# Sequence changes in a minibinder against a Peptidase A2 domain-containing protein

The target was a Peptidase A2 domain-containing protein.

Target sequence: MEFPLYWGLQKTGLPLIVVTCTDDTGTNRDLCLLIDTGSTNNILFSFVYEHFQKNFKSLDKQGSIMGFEGQQHETPQIEATFDFEGKNYTSIFSVLDVSDGMKHVQEESGVQIHGVLGIHFLVDYEWIVDFKELQLTISNKQ

Starting binder sequence: LDVDDLVAELRSGSSDNEYIHALPLTDPSGRPVVRFTFAGKNADGKIVARRIDVPADEADAAAVERRIREYLAAQ

All structures and binding effects described here were predicted, not measured.

## Leu25 to Ile and Arg50 to Pro

Once Leu25 became Ile and Arg50 became Pro, predicted affinity fell below that of the starting binder, the first baseline. Leu25, in the binder's first strand, had rested against target Gly86, and Arg50, in its third, against target Asp30. The mutant could not be placed reliably. Proline may have distorted the strand, but the changes were not separated.

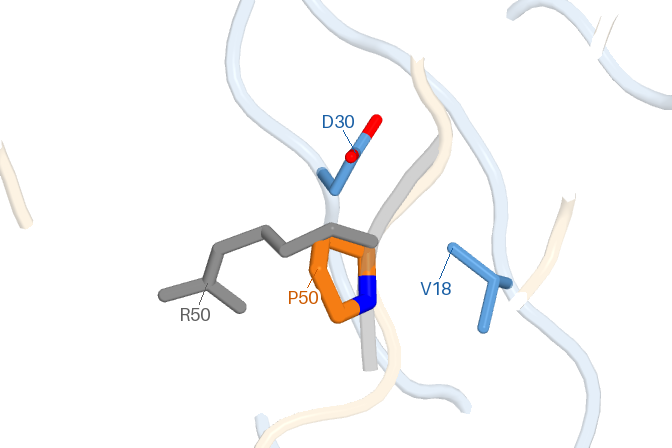
Arg50 to Pro, with the old side chain gray, the new one orange, and target Val18 and Asp30 blue. Dashes in these pictures mark polar contacts in a single prediction; the discussion ignores those that don't recur across predictions.

## Glu18 to Arg and Leu25 to Tyr

Modelled binding after changing Glu18 to Arg and Leu25 to Tyr was worse than the baseline's. The original first-strand residues had touched target Trp7 and Gly86, respectively. Without a dependable structure, the effects of reversed charge and added bulk remained unresolved.

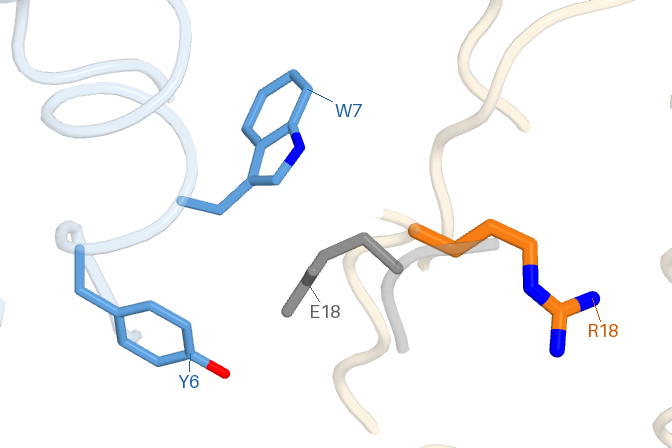
Glu18 to Arg, overlaid on the baseline pose beside target Tyr6 and Trp7.

## Ala39 to Gly and Arg51 to Gln

The predicted effect of Ala39 to Gly with Arg51 to Gln was unfavorable. Ala39, in the second strand, had contacted target Trp7. Arg51, in the third, had formed a salt bridge with target Asp83 and hydrogen bonds to target Thr20 and the Val18 and Asp83 backbones. What survived in the mutant was uncertain.

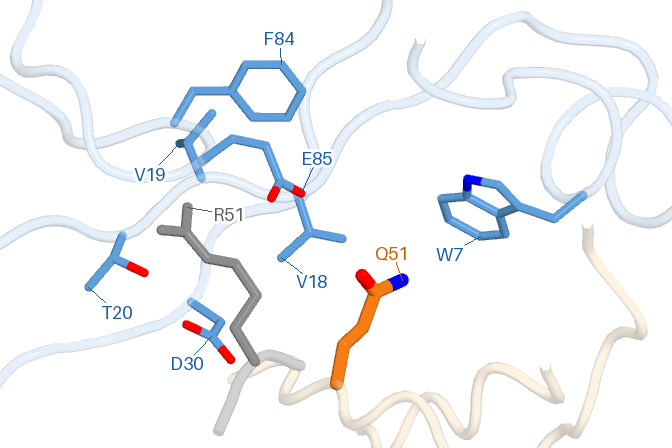
Arg51 to Gln, with target residues including Val18, Thr20 and Asp30.

## Glu18 to Lys

The Glu18 to Lys mutant was expected to bind more weakly than the baseline. Glu18 had lain against target Trp7, whereas lysine yielded no convincing complex. This single change suggested that positive charge suited the position poorly.

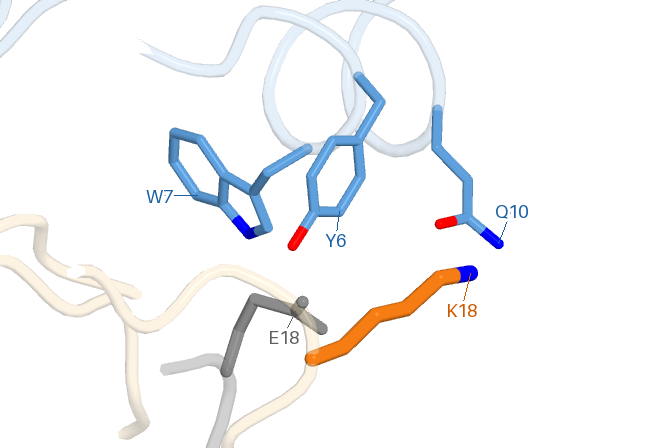
Glu18 to Lys, superimposed on the baseline near target Tyr6, Trp7 and Gln10.

## Arg51 to Ala

With Arg51 changed to Ala, computed binding came out weaker than the baseline's. Alanine could supply neither the salt bridge to target Asp83 nor arginine's side-chain hydrogen bonds. These may have mattered in the starting sequence, although the mutant's placement was too uncertain to tell.

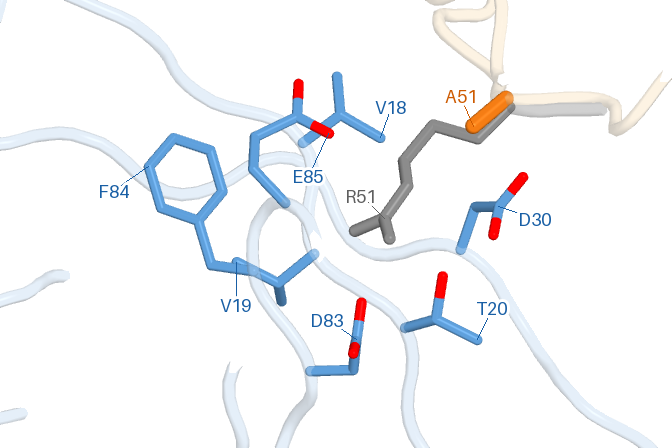
Arg51 to Ala, overlaid on the baseline near target Val18, Thr20 and Asp83.

## Leu25 to Asp

Changing Leu25 to Asp lowered predicted affinity relative to the baseline. Leucine had covered Gly86 in a target loop, and no reliable arrangement emerged for aspartate. Lost nonpolar packing or repulsion from neighboring target Glu85 may have been responsible.

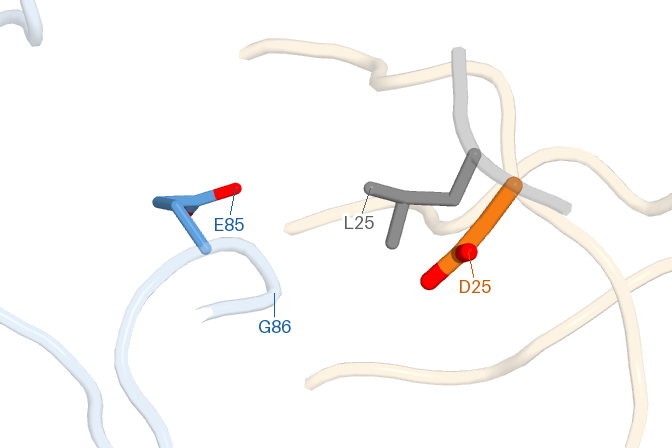
Leu25 to Asp beside target Glu85 and Gly86.

## Val48 to Ser

Predicted binding after changing Val48 to Ser was better than the baseline's. This third-strand valine had made no consistent target contact, and serine only grazed target Gln112. Elsewhere, binder Glu18 gained a hydrogen bond to target Trp7 and a salt bridge to target Lys11, while binder Leu23 reached target Met1. The benefit therefore seemed indirect. This mutant became the baseline.

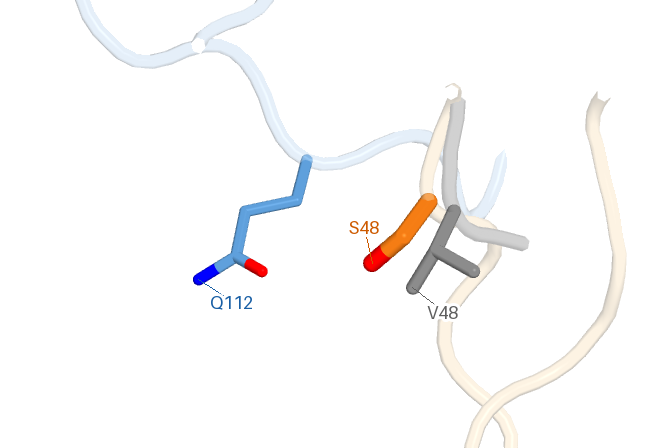
Val48 to Ser beside target Gln112.

## Glu18 to Val and Arg35 to Lys

The computed effect of Glu18 to Val with Arg35 to Lys was strongly unfavorable. Valine could not reproduce Glu18's polar bonds to target Trp7 and Lys11. Lysine kept the charge of second-strand Arg35 but may have been too short for its salt bridge to target Asp83. No trustworthy structure distinguished these explanations.

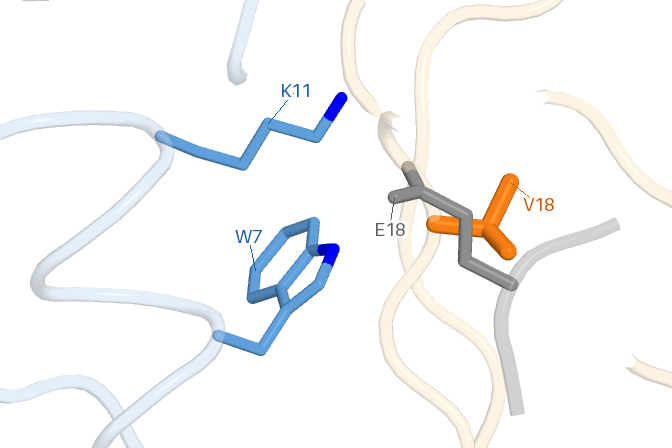
Glu18 to Val, placed on the baseline pose beside target Trp7 and Lys11.

## Ile20 to Met and Ala49 to Phe

The mutant combining Ile20 to Met and Ala49 to Phe was expected to bind far more weakly than the baseline. Both original residues had contacted target Trp7, from the first and third strands. Losing a branched side chain or adding a rigid ring could have upset that fit, but the new geometry was undetermined.

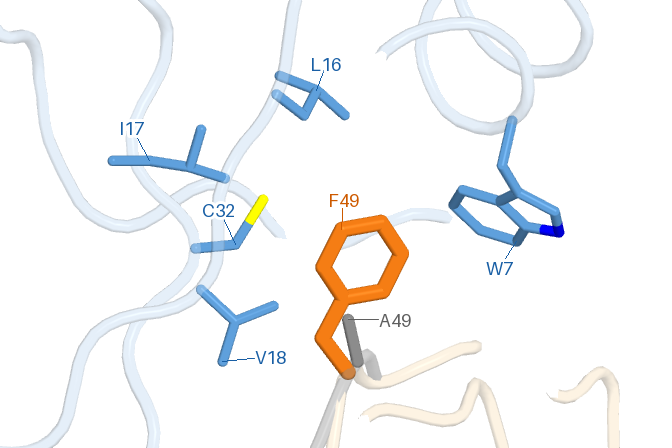
Ala49 to Phe among target Trp7, Leu16, Ile17, Val18 and Cys32.

## Ile47 to Leu and Tyr71 to Gly

With Ile47 to Leu and Tyr71 to Gly, modelled binding came out far weaker than the baseline's. Third-strand Ile47 had nestled against target Trp7, Gly110 and Val111 and paired its backbone with target Gly110 and Gln112. Tyr71, in the second helix, had hydrogen-bonded to target Asp30. The mutant found no clear placement. Leucine favors strands less than isoleucine, and glycine destabilizes helices, so either could have contributed.

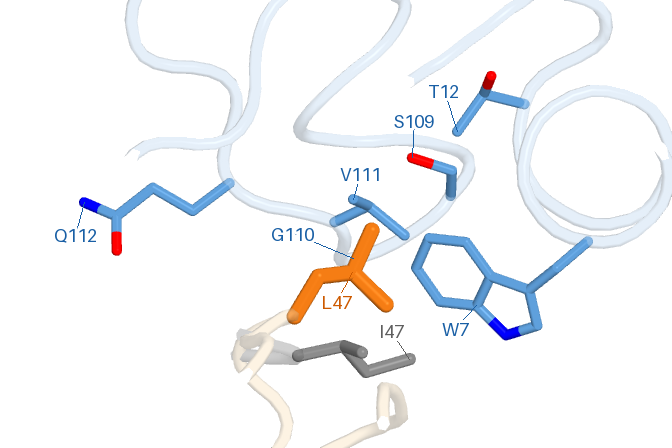
Ile47 to Leu, overlaid on the baseline near target Trp7, Gly110, Val111 and Gln112.

## Leu25 to Tyr and Arg51 to Glu

Once Leu25 became Tyr and Arg51 became Glu, predicted affinity dropped far below the baseline's. Leu25 had touched target Glu85 and Gly86, and Arg51 had formed salt bridges with target Asp83 and Glu85. This acidic patch plausibly repelled glutamate, though no dependable complex showed it and tyrosine may also have hurt.

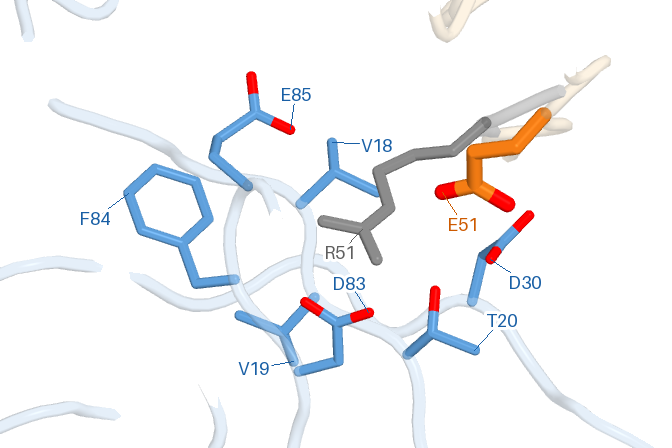
Arg51 to Glu, superimposed on the baseline near target Asp30, Asp83 and Glu85.

## Tyr19 to Phe and Arg51 to Ala

Computed binding after Tyr19 to Phe and Arg51 to Ala was better than the baseline's. First-strand Tyr19 had lacked a stable target contact, and phenylalanine only brushed target Tyr6. Ala51 gave up arginine's polar network and scarcely reached target Val18 and Asp30. The contacts did not explain the gain. Because Arg51 to Ala alone had been unfavorable, its effect apparently depended on Ser48, Phe19 or both. Both changes joined Ser48 in the baseline.

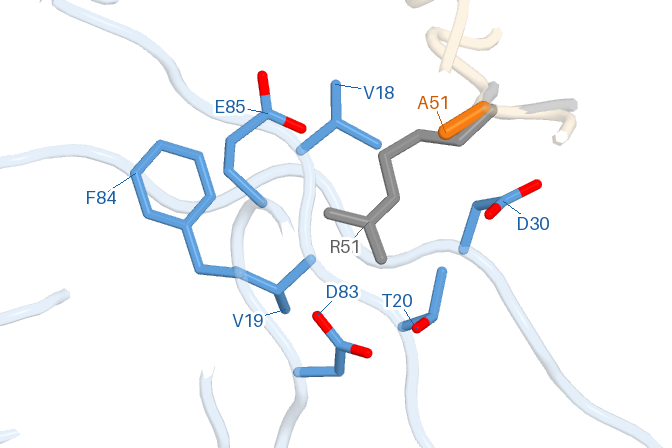
Arg51 to Ala, with target residues including Val18, Asp30 and Asp83.

## Pro24 to Glu and Ala39 to Gly

The predicted effect of Pro24 to Glu with Ala39 to Gly was highly unfavorable. First-strand Pro24 had no persistent target contact, while Ala39 had met target Trp7. The mutant's position was unresolved, but both changes could have loosened the backbone, and glycine removed a methyl group available for packing.

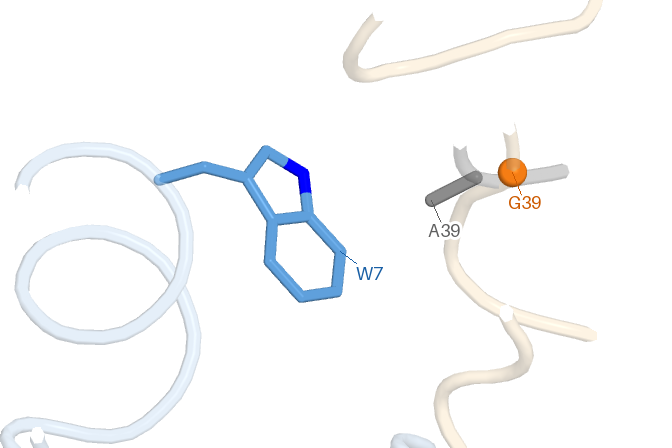
Ala39 to Gly, overlaid on the baseline beside target Trp7.

## Ala39 to Gly and Ile47 to Pro

For Ala39 to Gly with Ile47 to Pro, expected binding was far weaker than the baseline's. Both original residues had leaned on target Trp7, and the mutant gave no credible complex. Proline lacks an amide hydrogen and may also have broken the backbone pairing with target Gly110 and Gln112.

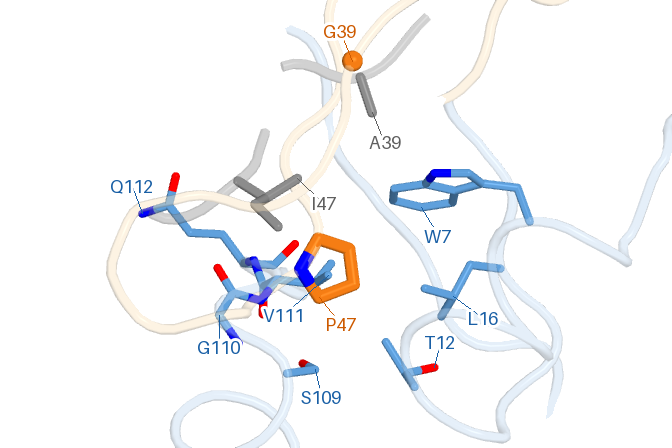
Ile47 to Pro and Ala39 to Gly, placed on the baseline pose near target Trp7, Gly110 and Gln112.

## Glu18 to Asp and Ala49 to Met

With Glu18 to Asp and Ala49 to Met, predicted binding came out stronger than the baseline's. Asp18 preserved glutamate's contacts with target Trp7 and Lys11. Whereas Ala49 had touched only target Trp7, Met49 also reached target Leu16, Ile17, Val18 and Cys32. Binder Ile20 lost contact with target Phe3, as did binder Thr37 with target Val18. Flexible methionine plausibly filled a hydrophobic patch, although neither change was tested alone. Both entered the baseline.

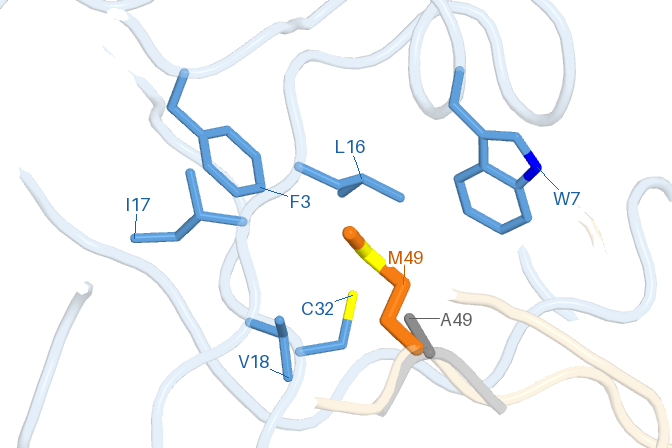
Ala49 to Met among target Phe3, Trp7, Leu16, Ile17, Val18 and Cys32.

## His21 to Met and Met49 to Ala

Changing His21 to Met and Met49 to Ala sharply lowered predicted affinity relative to the baseline. First-strand His21 had lain against target Phe3 and Pro4 and hydrogen-bonded to target Glu85 and the Glu2 backbone. Methionine could not replace those bonds, and Ala49 presumably surrendered the extended hydrophobic contact. No reliable structure emerged to apportion the loss.

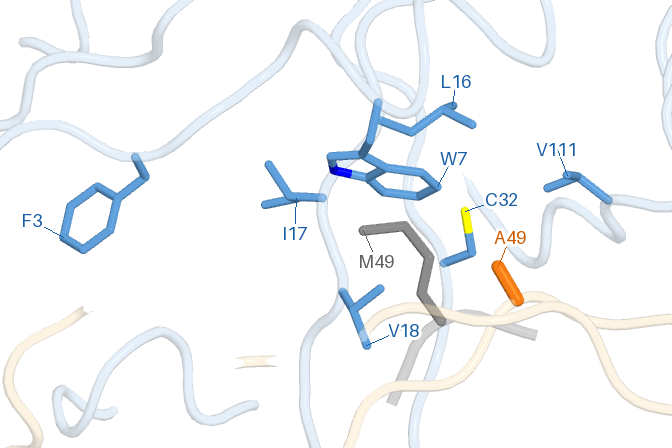
Met49 to Ala, with target residues including Trp7, Leu16, Val18 and Cys32.

## Arg11 to Val and Leu25 to Phe

Modelled binding after Arg11 to Val and Leu25 to Phe was far worse than the baseline's. Arg11, in the first helix, had hydrogen-bonded to target Tyr6, whereas valine made no lasting contact. Phe25 retained leucine's contact with target Gly86 but lost that with target Glu85. Either loss could have mattered.

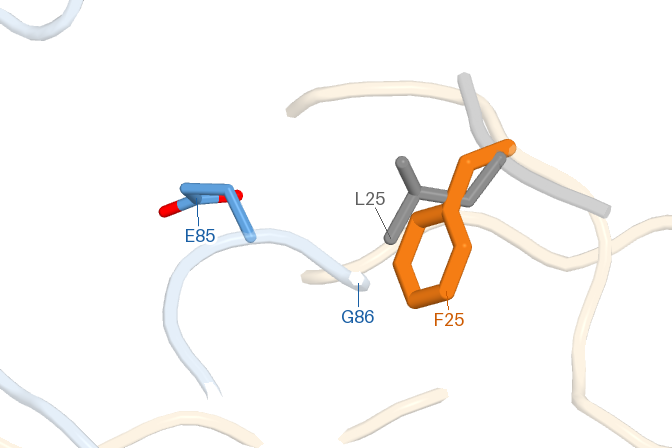
Leu25 to Phe beside target Glu85 and Gly86.

## Final design and target preferences

The best design carried Glu18 to Asp, Tyr19 to Phe, Val48 to Ser, Ala49 to Met and Arg51 to Ala. It had a confidently modelled interface and was predicted to bind far better than the starting binder.

Final sequence: LDVDDLVAELRSGSSDNDFIHALPLTDPSGRPVVRFTFAGKNADGKISMRAIDVPADEADAAAVERRIREYLAAQ

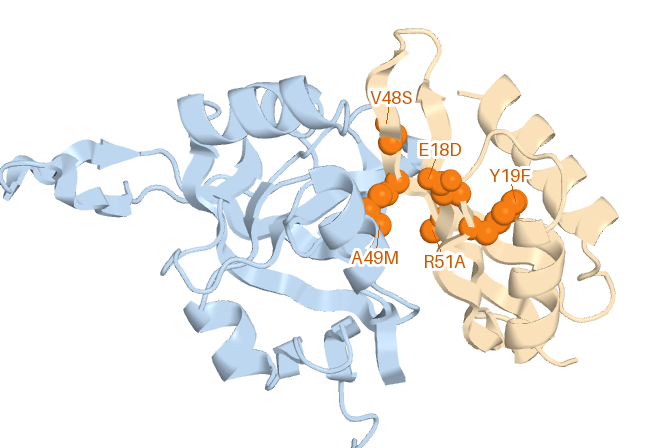
The final complex, with the target pale blue, the binder pale orange and the changed side chains as orange spheres.

The predictions favored nonpolar packing around target Trp7 by binder Ile20, Ala39, Ile47 and Met49, with methionine extending toward target Leu16, Val18 and Cys32. They also favored an acidic residue at binder position 18, facing target Lys11, and backbone pairing of Ile47 with target Gly110 and Gln112. Ser48 was the only change shown to help on its own.

The best design retained binder Arg11 against target Tyr6, His21 and Leu25 against target Glu85, Arg35 against target Asp83, and Tyr71 against target Asp30, although support came mostly from paired changes. Arg51, despite its extensive contacts, was dispensable once Ser48 and Phe19 were present.

The predictions disfavored positive charge at binder position 18 and every mutant that replaced Leu25. On the evidence of paired changes, they also argued against proline in the third strand, glycine at positions 39 and 71, phenylalanine at 49 and glutamate at 51.